# Substitutions in a minibinder directed at Arabidopsis PAP11

A tryptophan on a β-strand, with leucines nearby, is the most distinctive residue of this site on probable plastid-lipid-associated protein 11 (PAP11), a chloroplast protein of Arabidopsis thaliana. The site also includes a helical stretch that mixes phenylalanines with lysines.

Target sequence: CSIFANPAQRAKRKLLELISEEDRGLRTQKDPKKRDEIVNAIESMTVIGRSSITTDDSLSATWRLLWTTEKEQLFIIEKAGLFGTTAGDVLQVIDVNKRILNNVITFPPDGVFFVRSDIDIASPQRVNFRFNSAVLRGKNWELPLPPFGKGWFENVYMDGEIRVAKDIRGDYLIVDRAPYNWTESFV

Starting minibinder, 97 residues: DPEIETRLEQAKELLREAKELARQAKEEDRAGNYYEALHKYRRAIRELFWALFELEEALEQETDPSLREQLERLIKELHDKLREYMERAYQLDEKLG

Backbone model:
């Protein structure tokens, strides 16, 4: 590691290296030791991000999934082959001003499944959400609705590139800012 | 194990619903009511998918070799049924244009 990188940059680099070969979390599910390493790295990011505001306008973005422990989402990704496809980018599209969050799973070439939620800011780092509706677009298949209809997540670290979150169920999410904007009009 | 038992109860309820929906779908299919059949197959697929989720999670936690074997057989059977329902739903959708 570079002797000139500050502690925050080193912690971020370590986290990103730890998750880079984990297939968005599918491999991690089978490796408790690796999961513990990643969670420890997340706690380092939590310390670094302590007291920051992670719910301001910079939260509005198209976020792309890098890693998660949410078993339901991972099951959908894993089983995409049953629908004749593979899961493409998995997105969390947030607009704080419109109070909307879309969770999106893409299924190339044309398939998309997304869940629209209403959100509100509960604290400097916490966002409440409530499921509103779901849209499925693709040929001749349907994906299930999310297993729960409301909750919260906390963005424990956020910068210009990534966001790290924990939720009410004790699951973790690591995302980066996509180099594109996703909108419902693309479906 | 209480978590395993909870997951098995959830799966049982989902499977009951999936089985009834599939029965209804097959009746509509035989009667030539393809739109109704497709709709019920899609619902059955949804319930069966989440039943499989609960069973595979239960399998991950189960340590008794005999119970693990029973779960593995059930999971395999249900994967086969899921593929069957999805194939028929696909065919029905093609018929309906």
């Amino acid at each position: 590691c570079s002797i000139f990188a500050n502690p925050a940059q080193r912690a971020k680099r370590k986290l990103l290296e730890l998750i880079s070969e984990e297939d968005r979390g599918l491999r991690t599910q089978k490796d408790p030791k690796k999961r513990d390493e990643i969670v420890n790295a997340i706690e380092s990011m939590t310390v670094i991000g302590r007291s920051s505001i992670t719910t301001d306008d910079s939260l509005s973005a198209t976020w792309r999934l890098l890693w998660t422990t949410e078993k339901e989402q991972l099951f959908i990704i894993e089983k995409a082959g049953l629908f004749g496809t593979t899961a493409g980018d998995v997105l969390q599209v947030i607009d704080v001003n419109k109070r909307i969050l879309n969770n999106v799973i893409t299924f190339p070439p044309d398939g998309v499944f997304f869940v629209r939620s209403d959100i509100d800011i509960a604290s400097p780092q916490r966002v409440n959400f409530r499921f509103n509706s779901a849209v499925l677009r693709g040929k001749n298949w349907e994906l299930p609705l999310p297993p729960f209809g409301k909750g919260w997540f906390e963005n424990v670290y956020m910068d210009g590139e990534i966001r790290v979150a924990k939720d009410i169920r004790g699951d973790y999410l690591i995302v980066d800012r996509a180099p594109y904007n996703w909108t419902e009009s693309f479906v | 194990d209480p978590e395993i038992e909870t997951r098995l109860e959830q799966a049982k309820e989902l499977l009951r619903e999936a089985k009834e929906l599939a029965r209804q779908a097959k009746e509509e299919d035989r009667a030539g009511n393809y739109y109704e059949a497709l709709h019920k197959y899609r619902r059955a697929i949804r319930e069966l998918f989440w039943a499989l989720f609960e069973l595979e999670e239960a399998l991950e936690q189960e340590t008794d070799p005999s119970l693990r074997e029973q779960l593995e057989r059930l999971i395999k059977e249900l994967h086969d049924k899921l593929r069957e329902y999805m194939e028929r739903a696909y065919q029905l959708d093609e018929k309906l244009g």

All structures and outcomes described here are model predictions, and none comes from an experiment. Each variant is built from and compared with the reference, the best design up to that point. Substitutions always refer to the binder.

In the starting design, F49, W50 and F53 of binder helix 2 cover the target's helical stretch, while binder E56 and E57 form salt bridges with target K79 and K71, respectively.

## 1. R46F

R46F, in helix 2, is predicted to be very harmful. The arginine rests against target P144, whereas with phenylalanine the binder cannot be placed reliably, so no new contacts can be assigned.

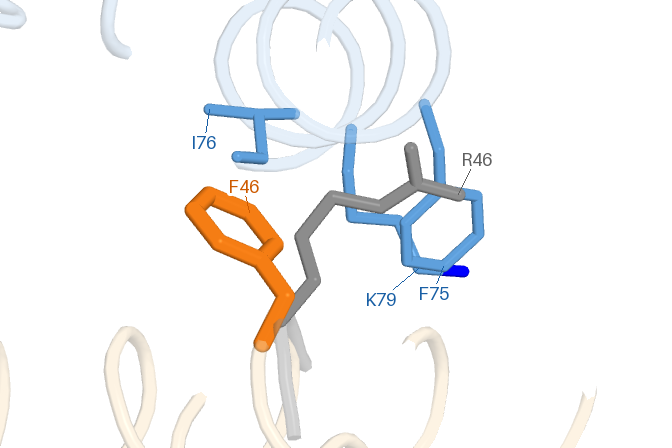
R46F with target F75, I76 and K79, the reference overlaid on the variant's pose (old side chain gray, new orange, target residues blue). Here and below, any dashes link polar atoms that lie close in one sampled model; the text counts only contacts that most of the models share.

## 2. R46M

R46M is also predicted to diminish binding sharply. Replacing the arginine beside target P144 again leaves the pose uncertain. Since a flexible chain fares like a rigid ring, hydrophobicity alone seems insufficient here.

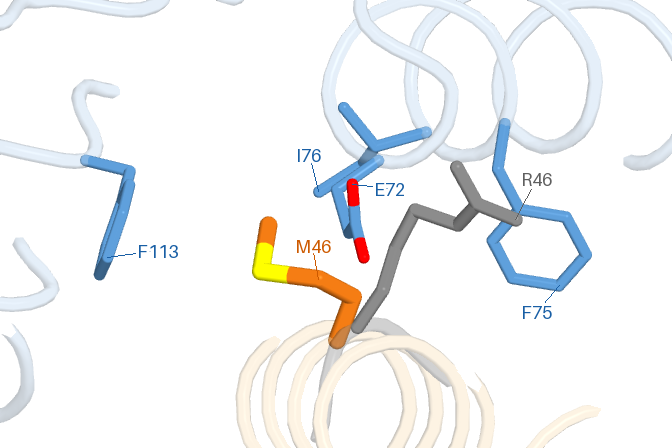
R46M with target E72, F75, I76 and F113, the reference overlaid on the variant's pose.

## 3. R42Q

R42Q, in helix 2, is predicted to be harmless but brings no gain and is not kept. The arginine only grazes target N140, W141 and E142. Glutamine hydrogen-bonds to the N140 backbone and lies against E142. Other contacts are both gained and lost, and the effects may cancel.

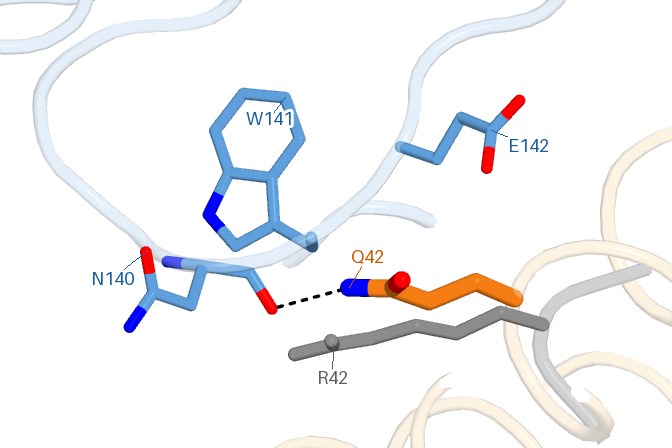
R42Q with target N140, W141 and E142.

## 4. R46Y

R46Y is predicted to boost binding, and this variant becomes the reference. The pose shifts, and position 46 trades target P144 for L145. Binder R42, I45 and L52 now pack against target W141, F83 and F75, respectively, although binder W50 loses target P144 and binder M86 loses target L82.

Tyrosine and arginine both end in a hydrogen-bond donor, which phenylalanine and methionine lack. The position may therefore favor bulk with a polar tip, though no partner for the hydroxyl is evident.

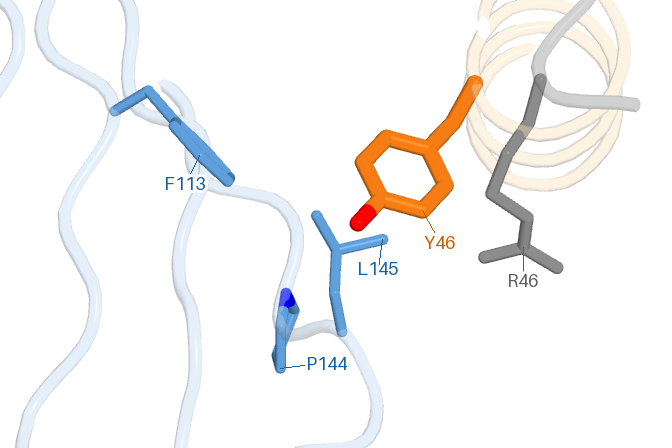
R46Y with target F113, P144 and L145.

## 5. W50Q

A large loss of binding is predicted for W50Q in helix 2. The tryptophan lies across target E72 and I76, and with glutamine no dependable pose emerges. The smaller amide probably cannot replace the broad packing surface of the indole.

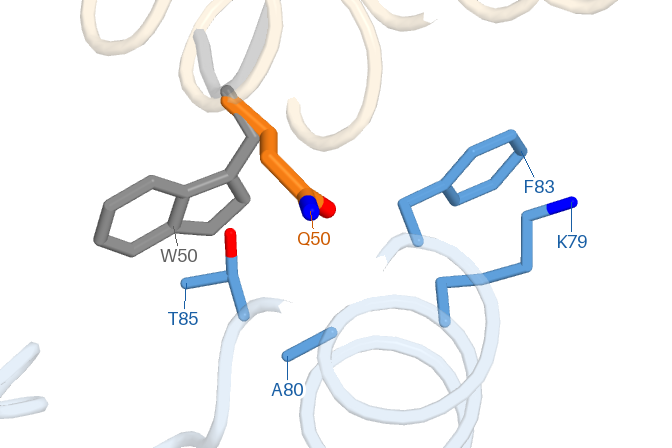
W50Q with target K79, A80, F83 and T85, the reference overlaid on the variant's pose.

## 6. E56M

E56M, in helix 2, is predicted to be harmful. Glutamate contacts target F75 and pairs with target K79, whereas methionine meets target W141 and L143 in a different pose. The salt bridge may help set the register of the helix.

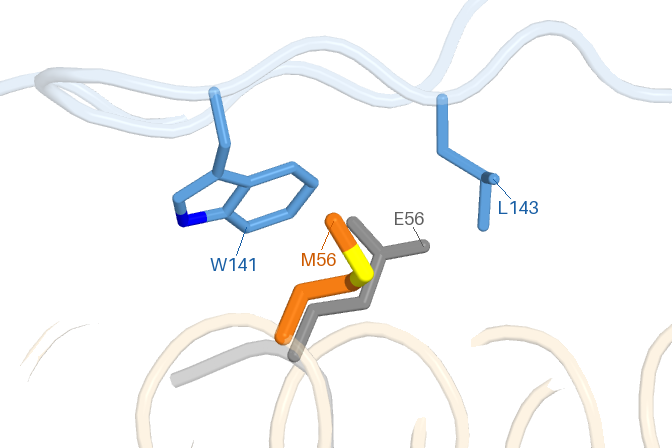
E56M with target W141 and L143, the reference overlaid on the variant's pose.

## 7. H39I+R43L+E57W

H39I+R43L+E57W, all in helix 2, is predicted to diminish binding greatly. In the reference, H39 and R43 touch target L143 and E57 pairs with target K71, while the variant has no well-defined placement. Losing the salt bridge is a plausible cause, but the three effects cannot be separated.

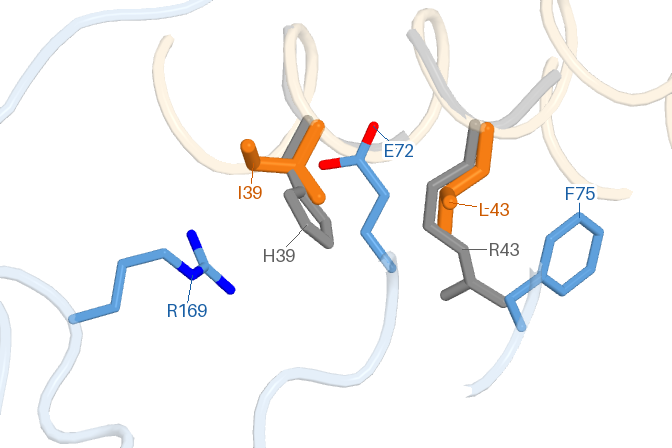
H39I and R43L with target E72, F75 and R169, the reference overlaid on the variant's pose.

## 8. R83W

R83W, in helix 3, is predicted to be very harmful. The arginine has no consistent target contact, whereas tryptophan lies against target L145 and P146 in another pose. A large exposed ring may encourage a competing, poorer arrangement.

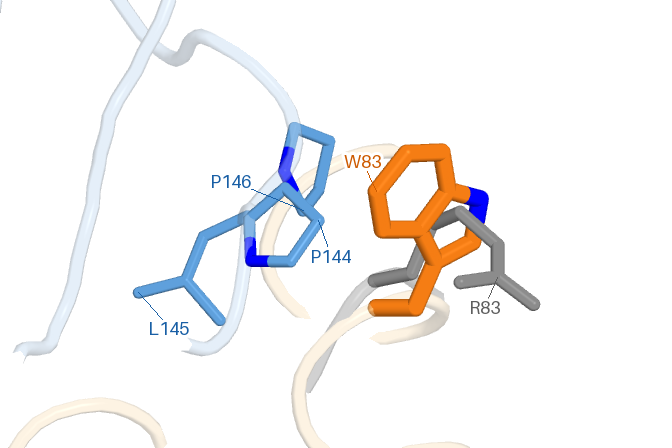
R83W with target P144, L145 and P146, the reference overlaid on the variant's pose.

## 9. H79E+L82I+G97S

H79E+L82I+G97S is predicted to be helpful, and all three substitutions are carried forward. In helix 3, H79 only brushes target L82, while E79 forms a salt bridge with target K79. Binder L82 hardly reaches target L82 and F83, but isoleucine packs against both. The terminal residue 97 makes no lasting contact in either form. Charge pairing and closer nonpolar packing could both contribute, though neither is tested alone.

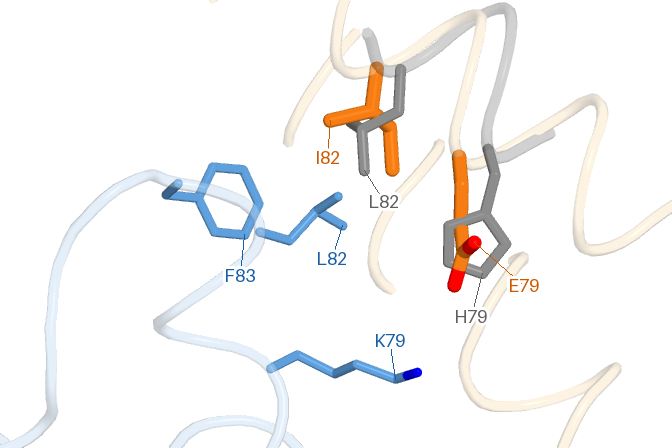
H79E and L82I with target K79, L82 and F83.

## 10. F49V+I82L+S97G

F49V+I82L+S97G is predicted to diminish binding severely. F49 spans target F75, I76, K79 and F83, of which valine reaches only F83. The restored leucine at binder position 82 keeps target F83 but loses target L82, and G97 just skims target N140. Binder I45 also leaves target F83. Removing the central ring is the likeliest cause, although the two reversions may share responsibility.

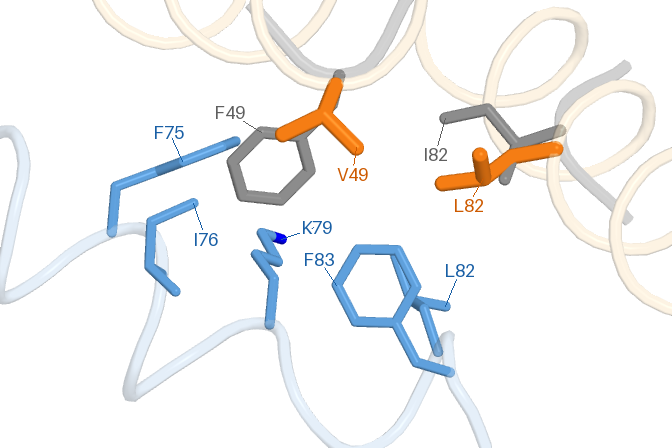
F49V and I82L with target F75, I76, K79, L82 and F83.

## 11. H39L+R42F+D93E

H39L+R42F+D93E is predicted to boost binding and becomes the reference. In helix 2, L39 keeps the histidine's contact with target L143 and adds W141, while F42 keeps the arginine's contact with target W141 and adds L136. In helix 3, D93 has no stable partner, but the longer E93 packs against target K139 and W141, hydrogen-bonding to W141 and to the K139 backbone.

Binder Y35 and L38 also close in on the target tryptophan. Nonpolar neighbors plus a hydrogen-bond acceptor suit an indole, which may explain the combined gain.

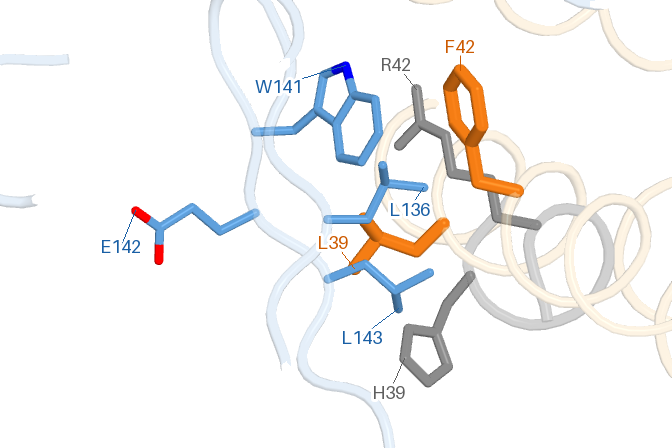
H39L and R42F with target L136, W141, E142 and L143.

## 12. L38S+F49I+L96N

Weaker binding is predicted for L38S+F49I+L96N. Serine gives up the packing of L38 against target W141, and I49 retains target F75 and F83 but loses I76 and K79. In helix 3, N96 drops a marginal contact with target N140. The hydrogen bond from binder E93 to the target K139 backbone also disappears. A new salt bridge between binder E60 and target K71 apparently cannot offset thinner packing on both parts of the site.

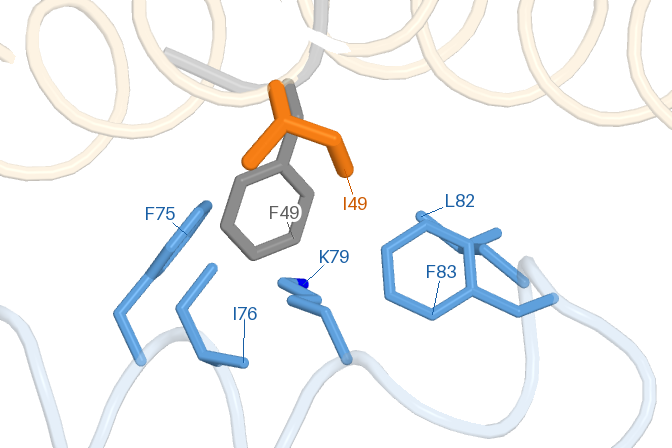
F49I with target F75, I76, K79, L82 and F83.

## 13. F53H

F53H, in helix 2, is predicted to be harmless, and the reference is unchanged. Histidine keeps the phenylalanine's contacts with target K71 and F75 but loses E72, while binder E60 gains a salt bridge to K71. A more polar ring seems acceptable beside these charged residues.

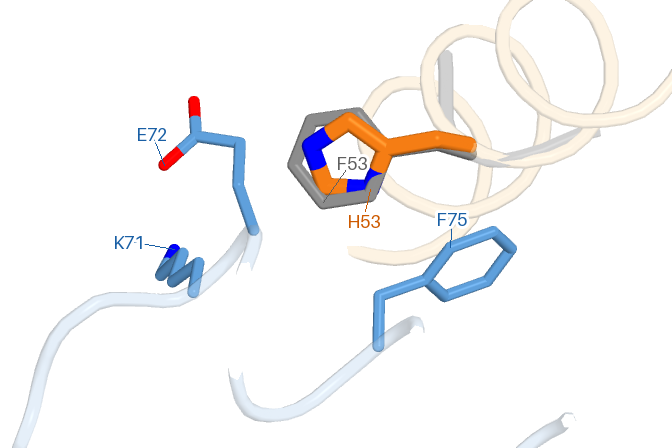
F53H with target K71, E72 and F75.

## 14. F42I

F42I is predicted to leave binding about the same and is not adopted. Like phenylalanine, isoleucine contacts target L136 and W141, and it takes over target L143 from binder L39. An aromatic ring thus appears unnecessary here.

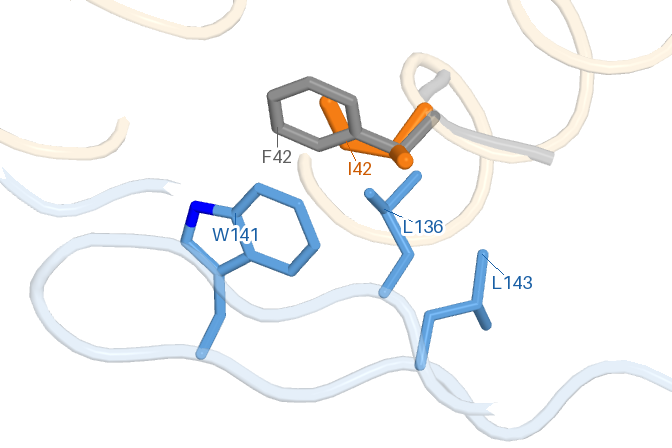
F42I with target L136, W141 and L143.

## The best design and what the predictions favor

Variant 11 is the best overall and is predicted to bind far better than the starting design. It carries H39L+R42F+R46Y+H79E+L82I+D93E+G97S.

Final sequence: DPEIETRLEQAKELLREAKELARQAKEEDRAGNYYEALLKYFRAIYELFWALFELEEALEQETDPSLREQLERLIKELEDKIREYMERAYQLEEKLS

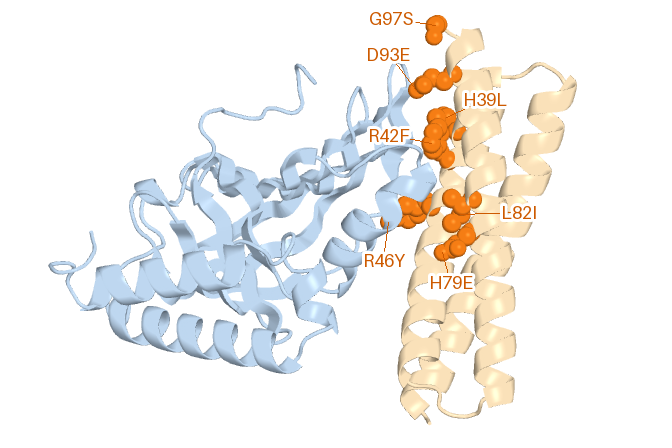
The whole final complex, with the target pale blue, the binder pale orange and side chains that differ from the start as orange spheres.

Against the target's helical stretch, the predictions favor large aromatics at binder positions 49 and 50, with phenylalanine or histidine at 53. Binder I45, I82 and M86 add nonpolar packing on target F83. Glutamates at binder positions 56 and 79 complement target K79, and another at 57 complements K71.

Against the strands, the favored binder has tyrosine at 46, facing target F113 and L145. It surrounds target W141 with hydrophobic side chains at 35, 38, 39 and 42 and a hydrogen-bonding glutamate at 93.

The predictions disfavor phenylalanine or methionine at binder position 46, glutamine at 50, methionine at 56 and tryptophan at 83. Smaller side chains at 49 and loss of the acid at 57 also look unfavorable, although that evidence comes only from combined substitutions.